The target was bacterial ribosome-binding factor A.

Target sequence: MSTYQRPERVAQQLTQILSALLRQGVRDPRVTPLTITRVRMSPDLRVADINVVPLGGDGNGEELVAGLESATGFLRRQVGRQLRLRHTPELRFHLDTMLDQAIEMTRLLDRMSSEREE

Starting antibody Fv, numbered sequentially along each chain: VH: EVQLVESGGGLVQPGGSLRLSCAASGFTLRYYYMHWVRQAPGKGLEWVASILSDRSTTSYADSVKGRFTISADTSKNTAYLQMNSLRAEDTAVYYCARDSEAYGGGSLGYWGQGTLVTVSS VL: DIQMTQSPSSLSASVGDRVTITCRASQSIFIEVAWYQQKPGKAPKLLIYSDDELDSGVPSRFSGSRSGTDFTLTISSLQPEDFATYYCQQESYGRSGGVTFGQGTKVEIK

Folding the sequences together gives this model.
């Protein structure tokens, strides 16, 4: 029970730590208010994939991710101090693709409608 | 090569004004926090003000808030410190400094040689 | 509103000595510290950032460490060119956007 759930438990702890850190803000102004929508740990706990969206829906998601990547060193050091693993995971930030997938599906459906009217 | 050159220091009477310039070369000023740090004779370092031009973000030490204005002209790659209502305690060497990394890193990796401001009757 | 209390304010040492300088921060969370060297008539020079990372070209005899709110600069074997004034600086990543320096430590020849 406990060993096979270890990555999911670490992901929950990481979400809590990162949410607190990012609520304080960072000096990079590209890192605007955001929501962490998912954290997935690799089985070996060496990598964390963190999905985010800007608060307010229409923020610059690419700029947000660029700012987070620039702040990765600081964030990783703070995580390492609180998470207490043997190796602090690498932090990889991604814009949440569910919104992008919904937009792409709408575009696909529009193309299918145009082709039928031919 | 990164270089920062301060100018505009001099002797001024209390209540007077001066404008300091920091000419930057070797990098695009727009993307870096730029700082003014001063050092009174025989004293330690005191941060004065910071600017990130890309986002029009400024901050000031309490001791200068309302009297000093930091600005930049990105087309000239130059930062400025407008100092008004000068006091004797503003007497110092004023350094221009840049953050080590674009958009902040918190450490001041590059410094100019400083310009002396003397506020005396 | 983070204060940095640096100690000692001055010290005397001989070439070859191990020298330790300490900065204490008023809080422990969301801070990192940089260290600077300043020689008379010169601008400060960055030595260490992020508590313990040496800046490019800085000799390995310099090291940084932290324990809670205590941050330490160590010179393992003092050299003649190391007689200078040293400053810590709180790097602000959280609520504070400002820069805070310690009051400095003058390292003098004994």
């Amino acid at each position: 029970m406990s060993t096979y759930q270890r990555p999911e438990r670490v992901a929950q702890q990481l979400t809590q730590i990162l949410s607190a850190l990012l609520r304080q803000g960072v000096r990079d102004p590209r890192v605007t208010p955001l929501t962490i929508t998912r954290v997935r740990m690799s089985p070996d706990l060496r990598v964390a994939d963190i999905n985010v969206v800007p608060l307010g829906g229409d923020g610059n998601g690419e700029e947000l991710v660029a700012g987070l990547e620039s702040a990765t060193g600081f964030l990783r050091r703070q995580v390492g101090r609180q998470l207490r693993l043997r190796h602090t995971p690498e932090l990889r930030f991604h814009l949440d693709t569910m919104l992008d997938q919904a937009i792409e599906m709408t575009r696909l459906l529009d193309r299918m409608s145009s082709e039928r009217e031919e | 090569e990164v270089q920062l050159v301060e100018s505009g220091g001099g002797l001024v009477q209390p209540g007077g004004s001066l404008r300091l310039s920091c000419a930057a070369s070797g990098f695009t000023l727009r993307y870096y926090y730029m700082h003014w740090v001063r050092q009174a004779p025989g004293k330690g370092l005191e941060w004065v003000a910071s600017i990130l031009s890309d986002r029009s973000t400024t901050s000031y030490a309490d001791s200068v808030k309302g009297r000093f204005t930091i600005s930049a002209d990105t087309s000239k790659n130059t930062a400025y410190l407008q100092m008004n209502s000068l006091r004797a305690e503003d007497t110092a060497v004023y350094y221009c400094a840049r953050d080590s990394e674009a958009y902040g890193g918190g450490s001041l990796g590059y410094w100019g040689q400083g310009t002396l401001v003397t506020v005396s009757s | 509103d983070i204060q940095m209390t640096q100690s000692p304010s001055s010290l005397s040492a001989s070439v070859g000595d191990r020298v330790t300088i300490t900065c204490r921060a008023s809080q422990s969370i969301f801070i990192e510290v940089a260290w600077y060297q300043q020689k008379p008539g010169k601008a400060p020079k960055l030595l260490i950032y992020s508590d313990d990372e040496l800046d490019s070209g800085v000799p390995s005899r310099f090291s940084g460490s932290r324990s809670g709110t205590d941050f330490t600069l160590t010179i393992s074997s003092l050299q003649p060119e190391d007689f200078a004034t040293y400053y810590c600086q709180q790097e602000s990543y959280g609520r504070s956007g400002g820069v805070t320096f310690g009051q400095g430590t003058k390292v003098e020849i004994k």

All structures and outcomes below were computed, and none was confirmed by experiment.

## Mutant 1

Light S92F yielded a binder predicted to grip the target about as firmly as the starting design. Ser92, in CDR-L3, only grazed target Arg27. The larger phenylalanine brushed target Gln24 as well but packed against neither, and the change was dropped.

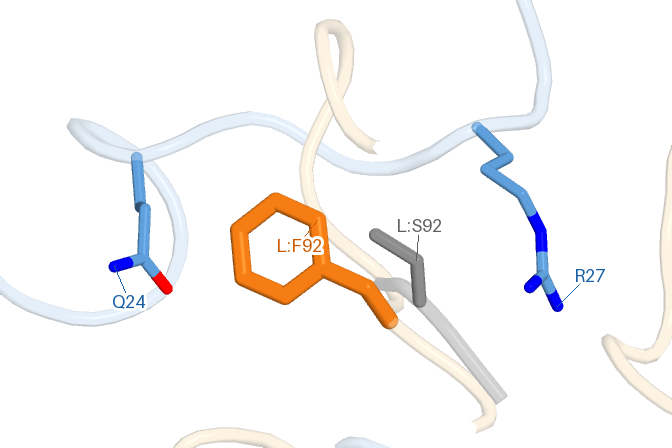
Light S92F near target Gln24 and Arg27, with the old side chain gray, the new one orange and target residues blue. Only one of the repeated predictions is pictured each time, with dashes for its possible hydrogen bonds; the description keeps to bonds found in a majority of the models.

## Mutant 2

With heavy L52I + light F30Y + light Y93H + light G94P, predicted affinity rose, and this mutant became the running best. Heavy Ile52 still packed against target Pro29, and light Tyr30 against target Leu21 and Gln24. In CDR-L3, His93 gave up the tyrosine's contact with target Phe74, while Pro94 settled against target Gly25 and Val26, where glycine had made little contact. Proline may have steadied the loop, but no single change could be credited.

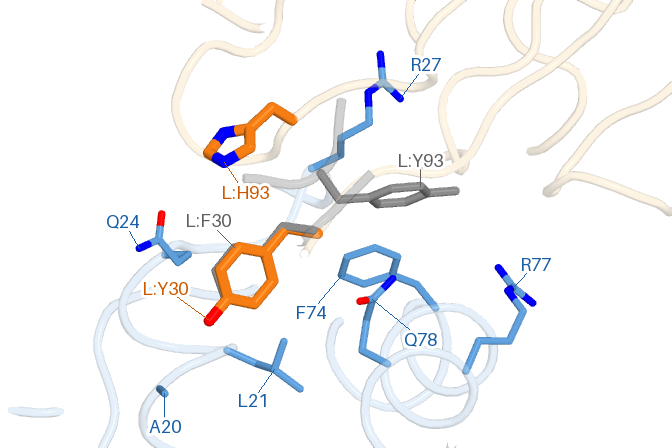
Light F30Y + Y93H among target Leu21, Gln24, Arg27 and Phe74.

## Mutant 3

When light E32S was made, predicted binding was far poorer, and the change was rejected. Glu32, in CDR-L1, had formed salt bridges with Arg77 and Arg81 on a target helix. Serine, short and uncharged, could not replace them, which probably explained why the mutant could not be placed reliably on the target.

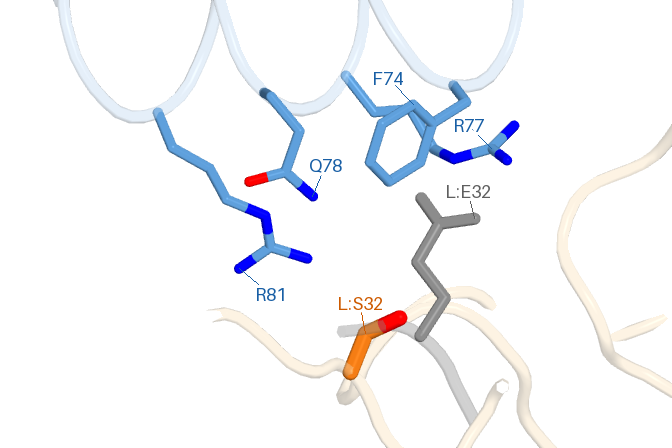
Light E32S beside target Phe74, Arg77, Gln78 and Arg81.

## Mutant 4

Heavy G105S, in CDR-H3, had a neutral influence on modelled binding. Glycine and serine both lay at the fringe of target Arg27, and the added hydroxyl found no partner on the target. Glycine was retained.

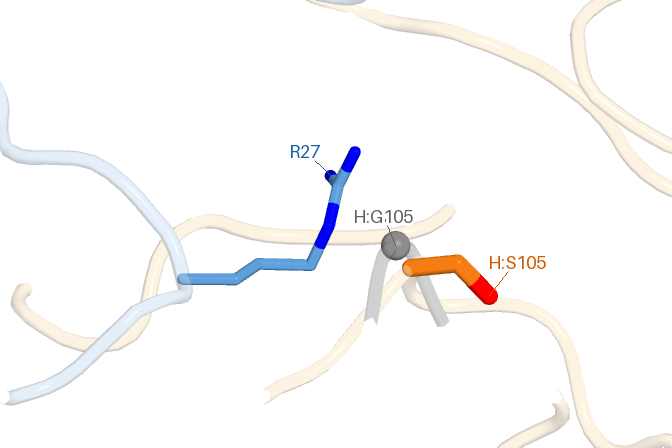
Heavy G105S near target Arg27.

## Mutant 5

Heavy I52V + heavy D99G + heavy Y103D + light R95Y gave a binder expected to hold the target far more weakly than the running best, and was discarded. No dependable pose emerged. All four original residues had engaged one target stretch: heavy Ile52 met Pro29, heavy Asp99 paired with Arg27, heavy Tyr103 covered Asp28 through Arg30, and light Arg95 hydrogen-bonded to Gln24. Disturbing them together probably cost too much, though their shares could not be separated.

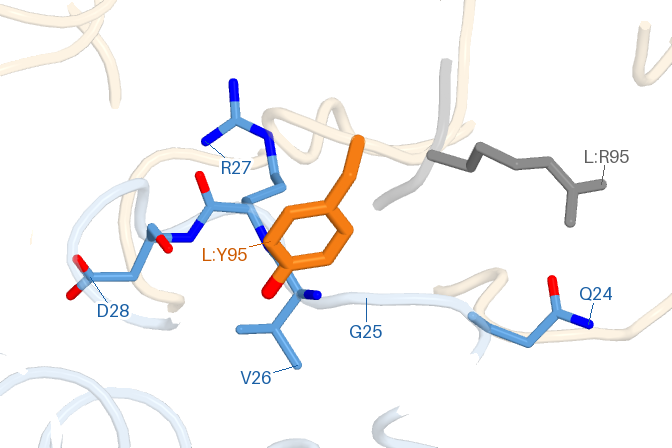
Light R95Y, superimposed on the earlier design's pose, beside target Gln24 through Asp28.

## Mutant 6

As a result of heavy G104W + light Y30F + light P94Y + light R95Y, predicted affinity fell, and none of the changes was kept. Heavy Trp104 reached target Val26, Arg27, Ala71 and Phe74, and light Phe30 added a backbone hydrogen bond to target Gln78. Light Tyr94 shifted from target Gly25 and Val26 to Gln24, while light Tyr95 traded a hydrogen bond to target Gln24 for packing and a backbone bond at Gly25. These contacts did not readily explain the decline.

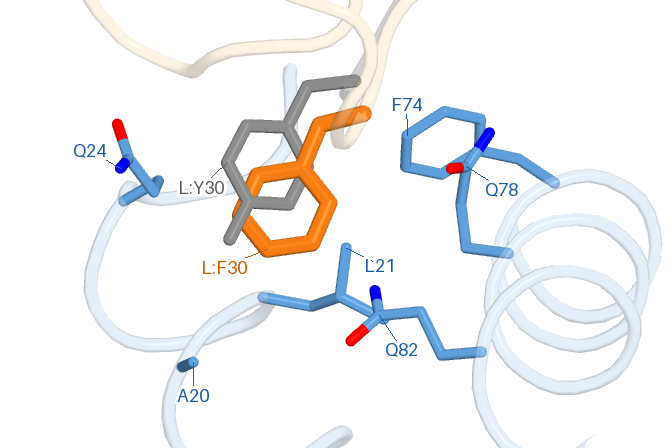
Light Y30F among target Leu21, Gln24, Phe74 and Gln78.

## Mutant 7

Heavy Y33L was likely to make binding far poorer and was rejected. Tyr33, in CDR-H1, had packed against target Arg27 and hydrogen-bonded to its backbone. Leucine offered neither a flat ring nor a hydroxyl, and the model found no convincing pose, suggesting that this tyrosine anchored the target loop.

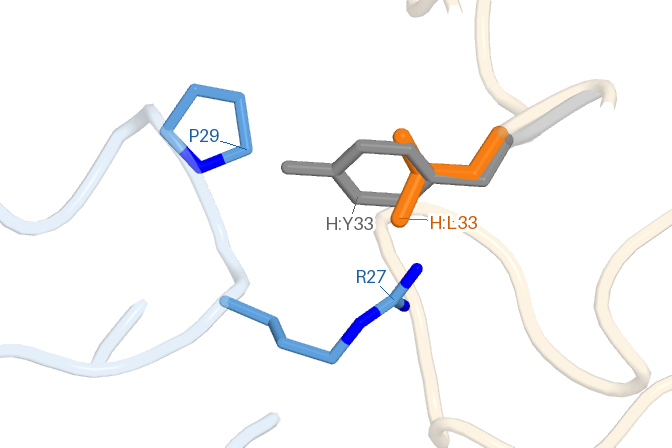
Heavy Y33L, superimposed on the earlier design's pose, near target Arg27 and Pro29.

## Mutant 8

Light Y30F, taken alone, neither favored nor disfavored predicted binding. Either CDR-L1 ring rested on target Leu21 and Gln24, so the hydroxyl appeared dispensable. This position was therefore an unlikely source of the shifts in mutants 2 and 6. Tyrosine stayed.

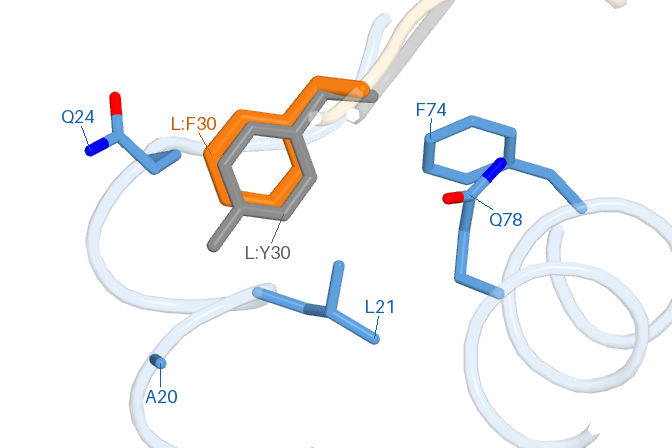
Light Y30F beside target Leu21, Gln24, Phe74 and Gln78.

## Mutant 9

Heavy D99N produced a binder with a weaker predicted grip than the running best and was set aside. Asp99, in CDR-H3, had formed a salt bridge with target Arg27, which asparagine scarcely reached. Because the two side chains are similar in size, the lost charge was the likely cause.

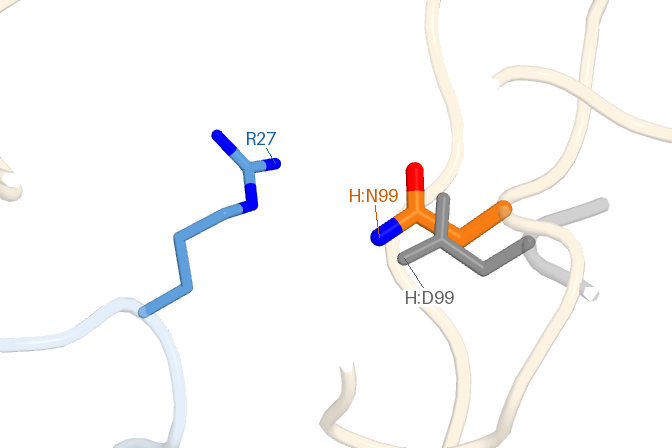
Heavy D99N near target Arg27.

## Mutant 10

Through light P94L, the binder gained predicted affinity, and the mutant became the running best. Proline had lain against target Gly25 and Val26, whereas leucine spanned Gln24, Val26 and Phe74, apparently filling a largely hydrophobic patch. Light Glu32 also gained a hydrogen bond to target Gln78 and packing against Arg81, and light Arg95 formed a backbone bond with target Gly25.

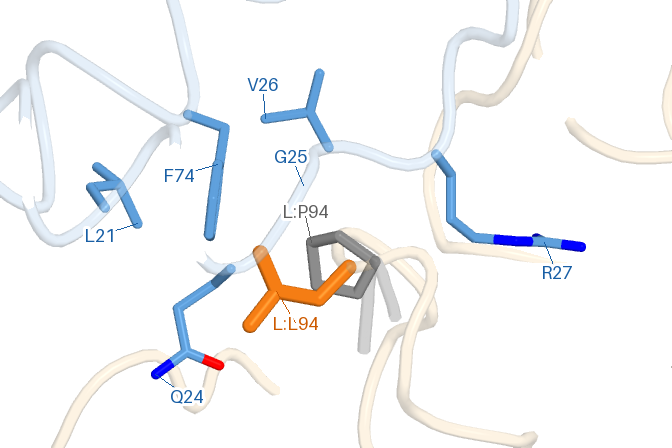
Light P94L among target Gln24, Gly25, Val26 and Phe74.

## Mutant 11

With light G97Q, binding was expected to be better, and the change was carried forward. Gly97, in CDR-L3, had made no lasting target contact, but Gln97 hydrogen-bonded to target Arg27 through its own backbone. Since glycine has the same backbone groups, glutamine may have helped indirectly, by favoring a suitable loop shape.

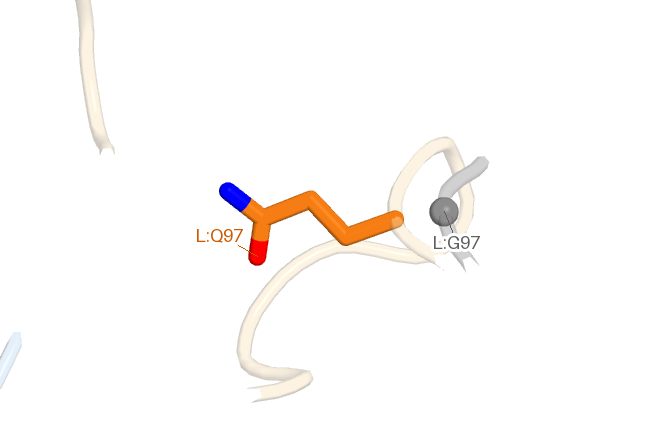
Light G97Q, with no target residue close enough to be drawn.

## Mutant 12

Light L94M left modelled binding essentially unchanged. Methionine kept the contacts with target Gln24, Val26 and Phe74 and added Leu21 and Gly25. Its greater flexibility may have offset the wider reach, and leucine remained.

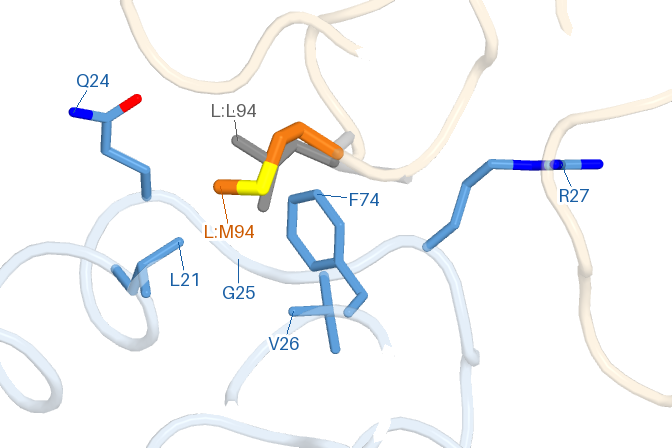
Light L94M among target Leu21, Gln24, Gly25, Val26 and Phe74.

## Mutant 13

Heavy D54Y + heavy R55G + light S92A + light S96G yielded a binder predicted to hold about as firmly as the running best, and was not adopted. In CDR-H2, losing Arg55 removed packing against target Pro29 and Arg30 and a salt bridge to Glu63. Tyr54 took over that packing and hydrogen-bonded to target Glu63, plausibly compensating. Light Ala92 preserved serine's packing against target Arg27 and bonded to it through the backbone, while light Gly96 lost only a glancing contact with target Gln24.

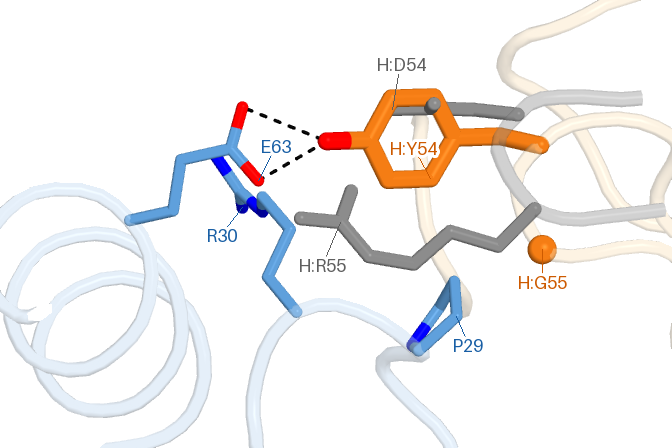
Heavy D54Y + R55G beside target Pro29, Arg30 and Glu63.

## Mutant 14

After heavy Y33M + heavy A102G + heavy Y103D + light Y30A, much of the predicted affinity was lost, and the mutant was discarded. Heavy Met33 only skimmed target Arg27, heavy Gly102 lost a faint contact with target Ser70, and heavy Asp103 no longer covered target Asp28 through Arg30. Light Ala30 gave up packing against target Leu21, Gln24 and Gln78. Removing these aromatic rings together was the probable cause, consistent with mutant 7.

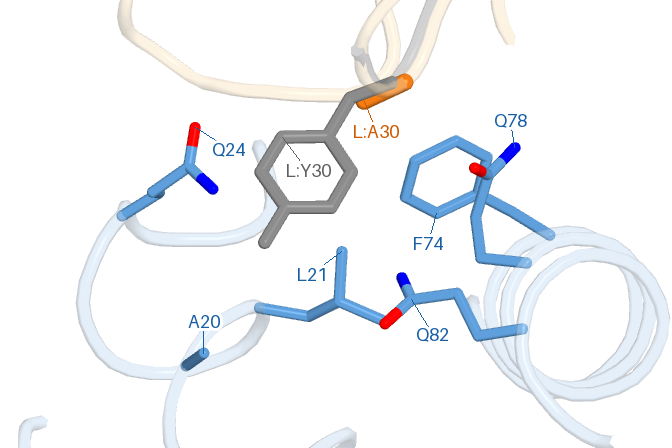
Light Y30A near target Leu21, Gln24, Phe74 and Gln78.

## Mutant 15

With light S96R, predicted binding was comparable to that of the running best. Arginine turned a marginal CDR-L3 contact with target Gln24 into a hydrogen bond, perhaps too exposed to solvent to matter. Serine was kept.

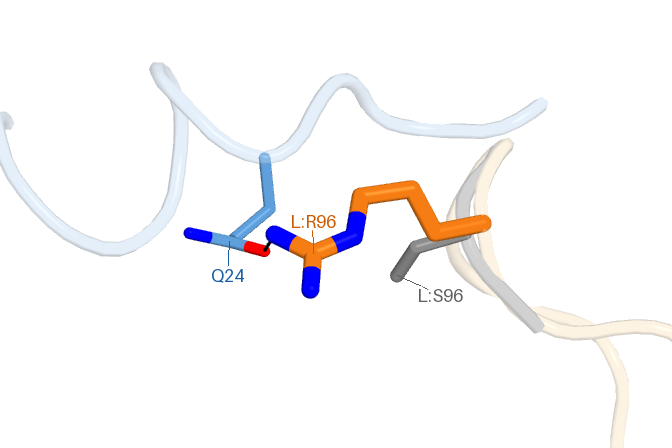
Light S96R beside target Gln24.

## The resulting design

The best design was mutant 11, predicted to bind far better than the start. It carried heavy L52I + light F30Y + light Y93H + light G94L + light G97Q.

Final sequence: VH: EVQLVESGGGLVQPGGSLRLSCAASGFTLRYYYMHWVRQAPGKGLEWVASIISDRSTTSYADSVKGRFTISADTSKNTAYLQMNSLRAEDTAVYYCARDSEAYGGGSLGYWGQGTLVTVSS VL: DIQMTQSPSSLSASVGDRVTITCRASQSIYIEVAWYQQKPGKAPKLLIYSDDELDSGVPSRFSGSRSGTDFTLTISSLQPEDFATYYCQQESHLRSQGVTFGQGTKVEIK

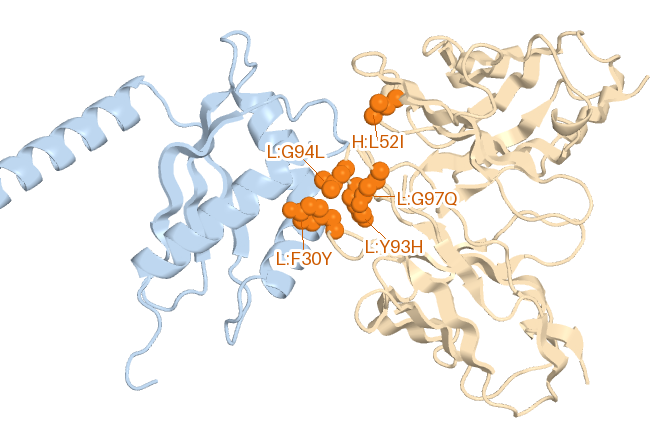
The whole final complex, with the target pale blue, the binder pale orange and side chains that differ from the start as orange spheres.

The predictions favored a binder that enclosed the target loop around Arg27 and met the neighboring basic helix with negative charge. The clearest requirements were tyrosine at heavy 33, against target Arg27, and glutamate at light 32, against target Arg77 and Arg81. Aspartate was preferred to asparagine at heavy 99, although its salt bridge was not evident in the final model. Leucine or methionine at light 94 suited target Val26 and Phe74, and glutamine was favored over glycine at light 97.

Either tyrosine or phenylalanine served at light 30. Heavy Tyr103 and light Arg95 also lined the target loop and appeared worth keeping, though neither was changed alone. The predictions argued against neutralizing the acidic residues, stripping the aromatic ones, or adding bulk merely to make more contacts.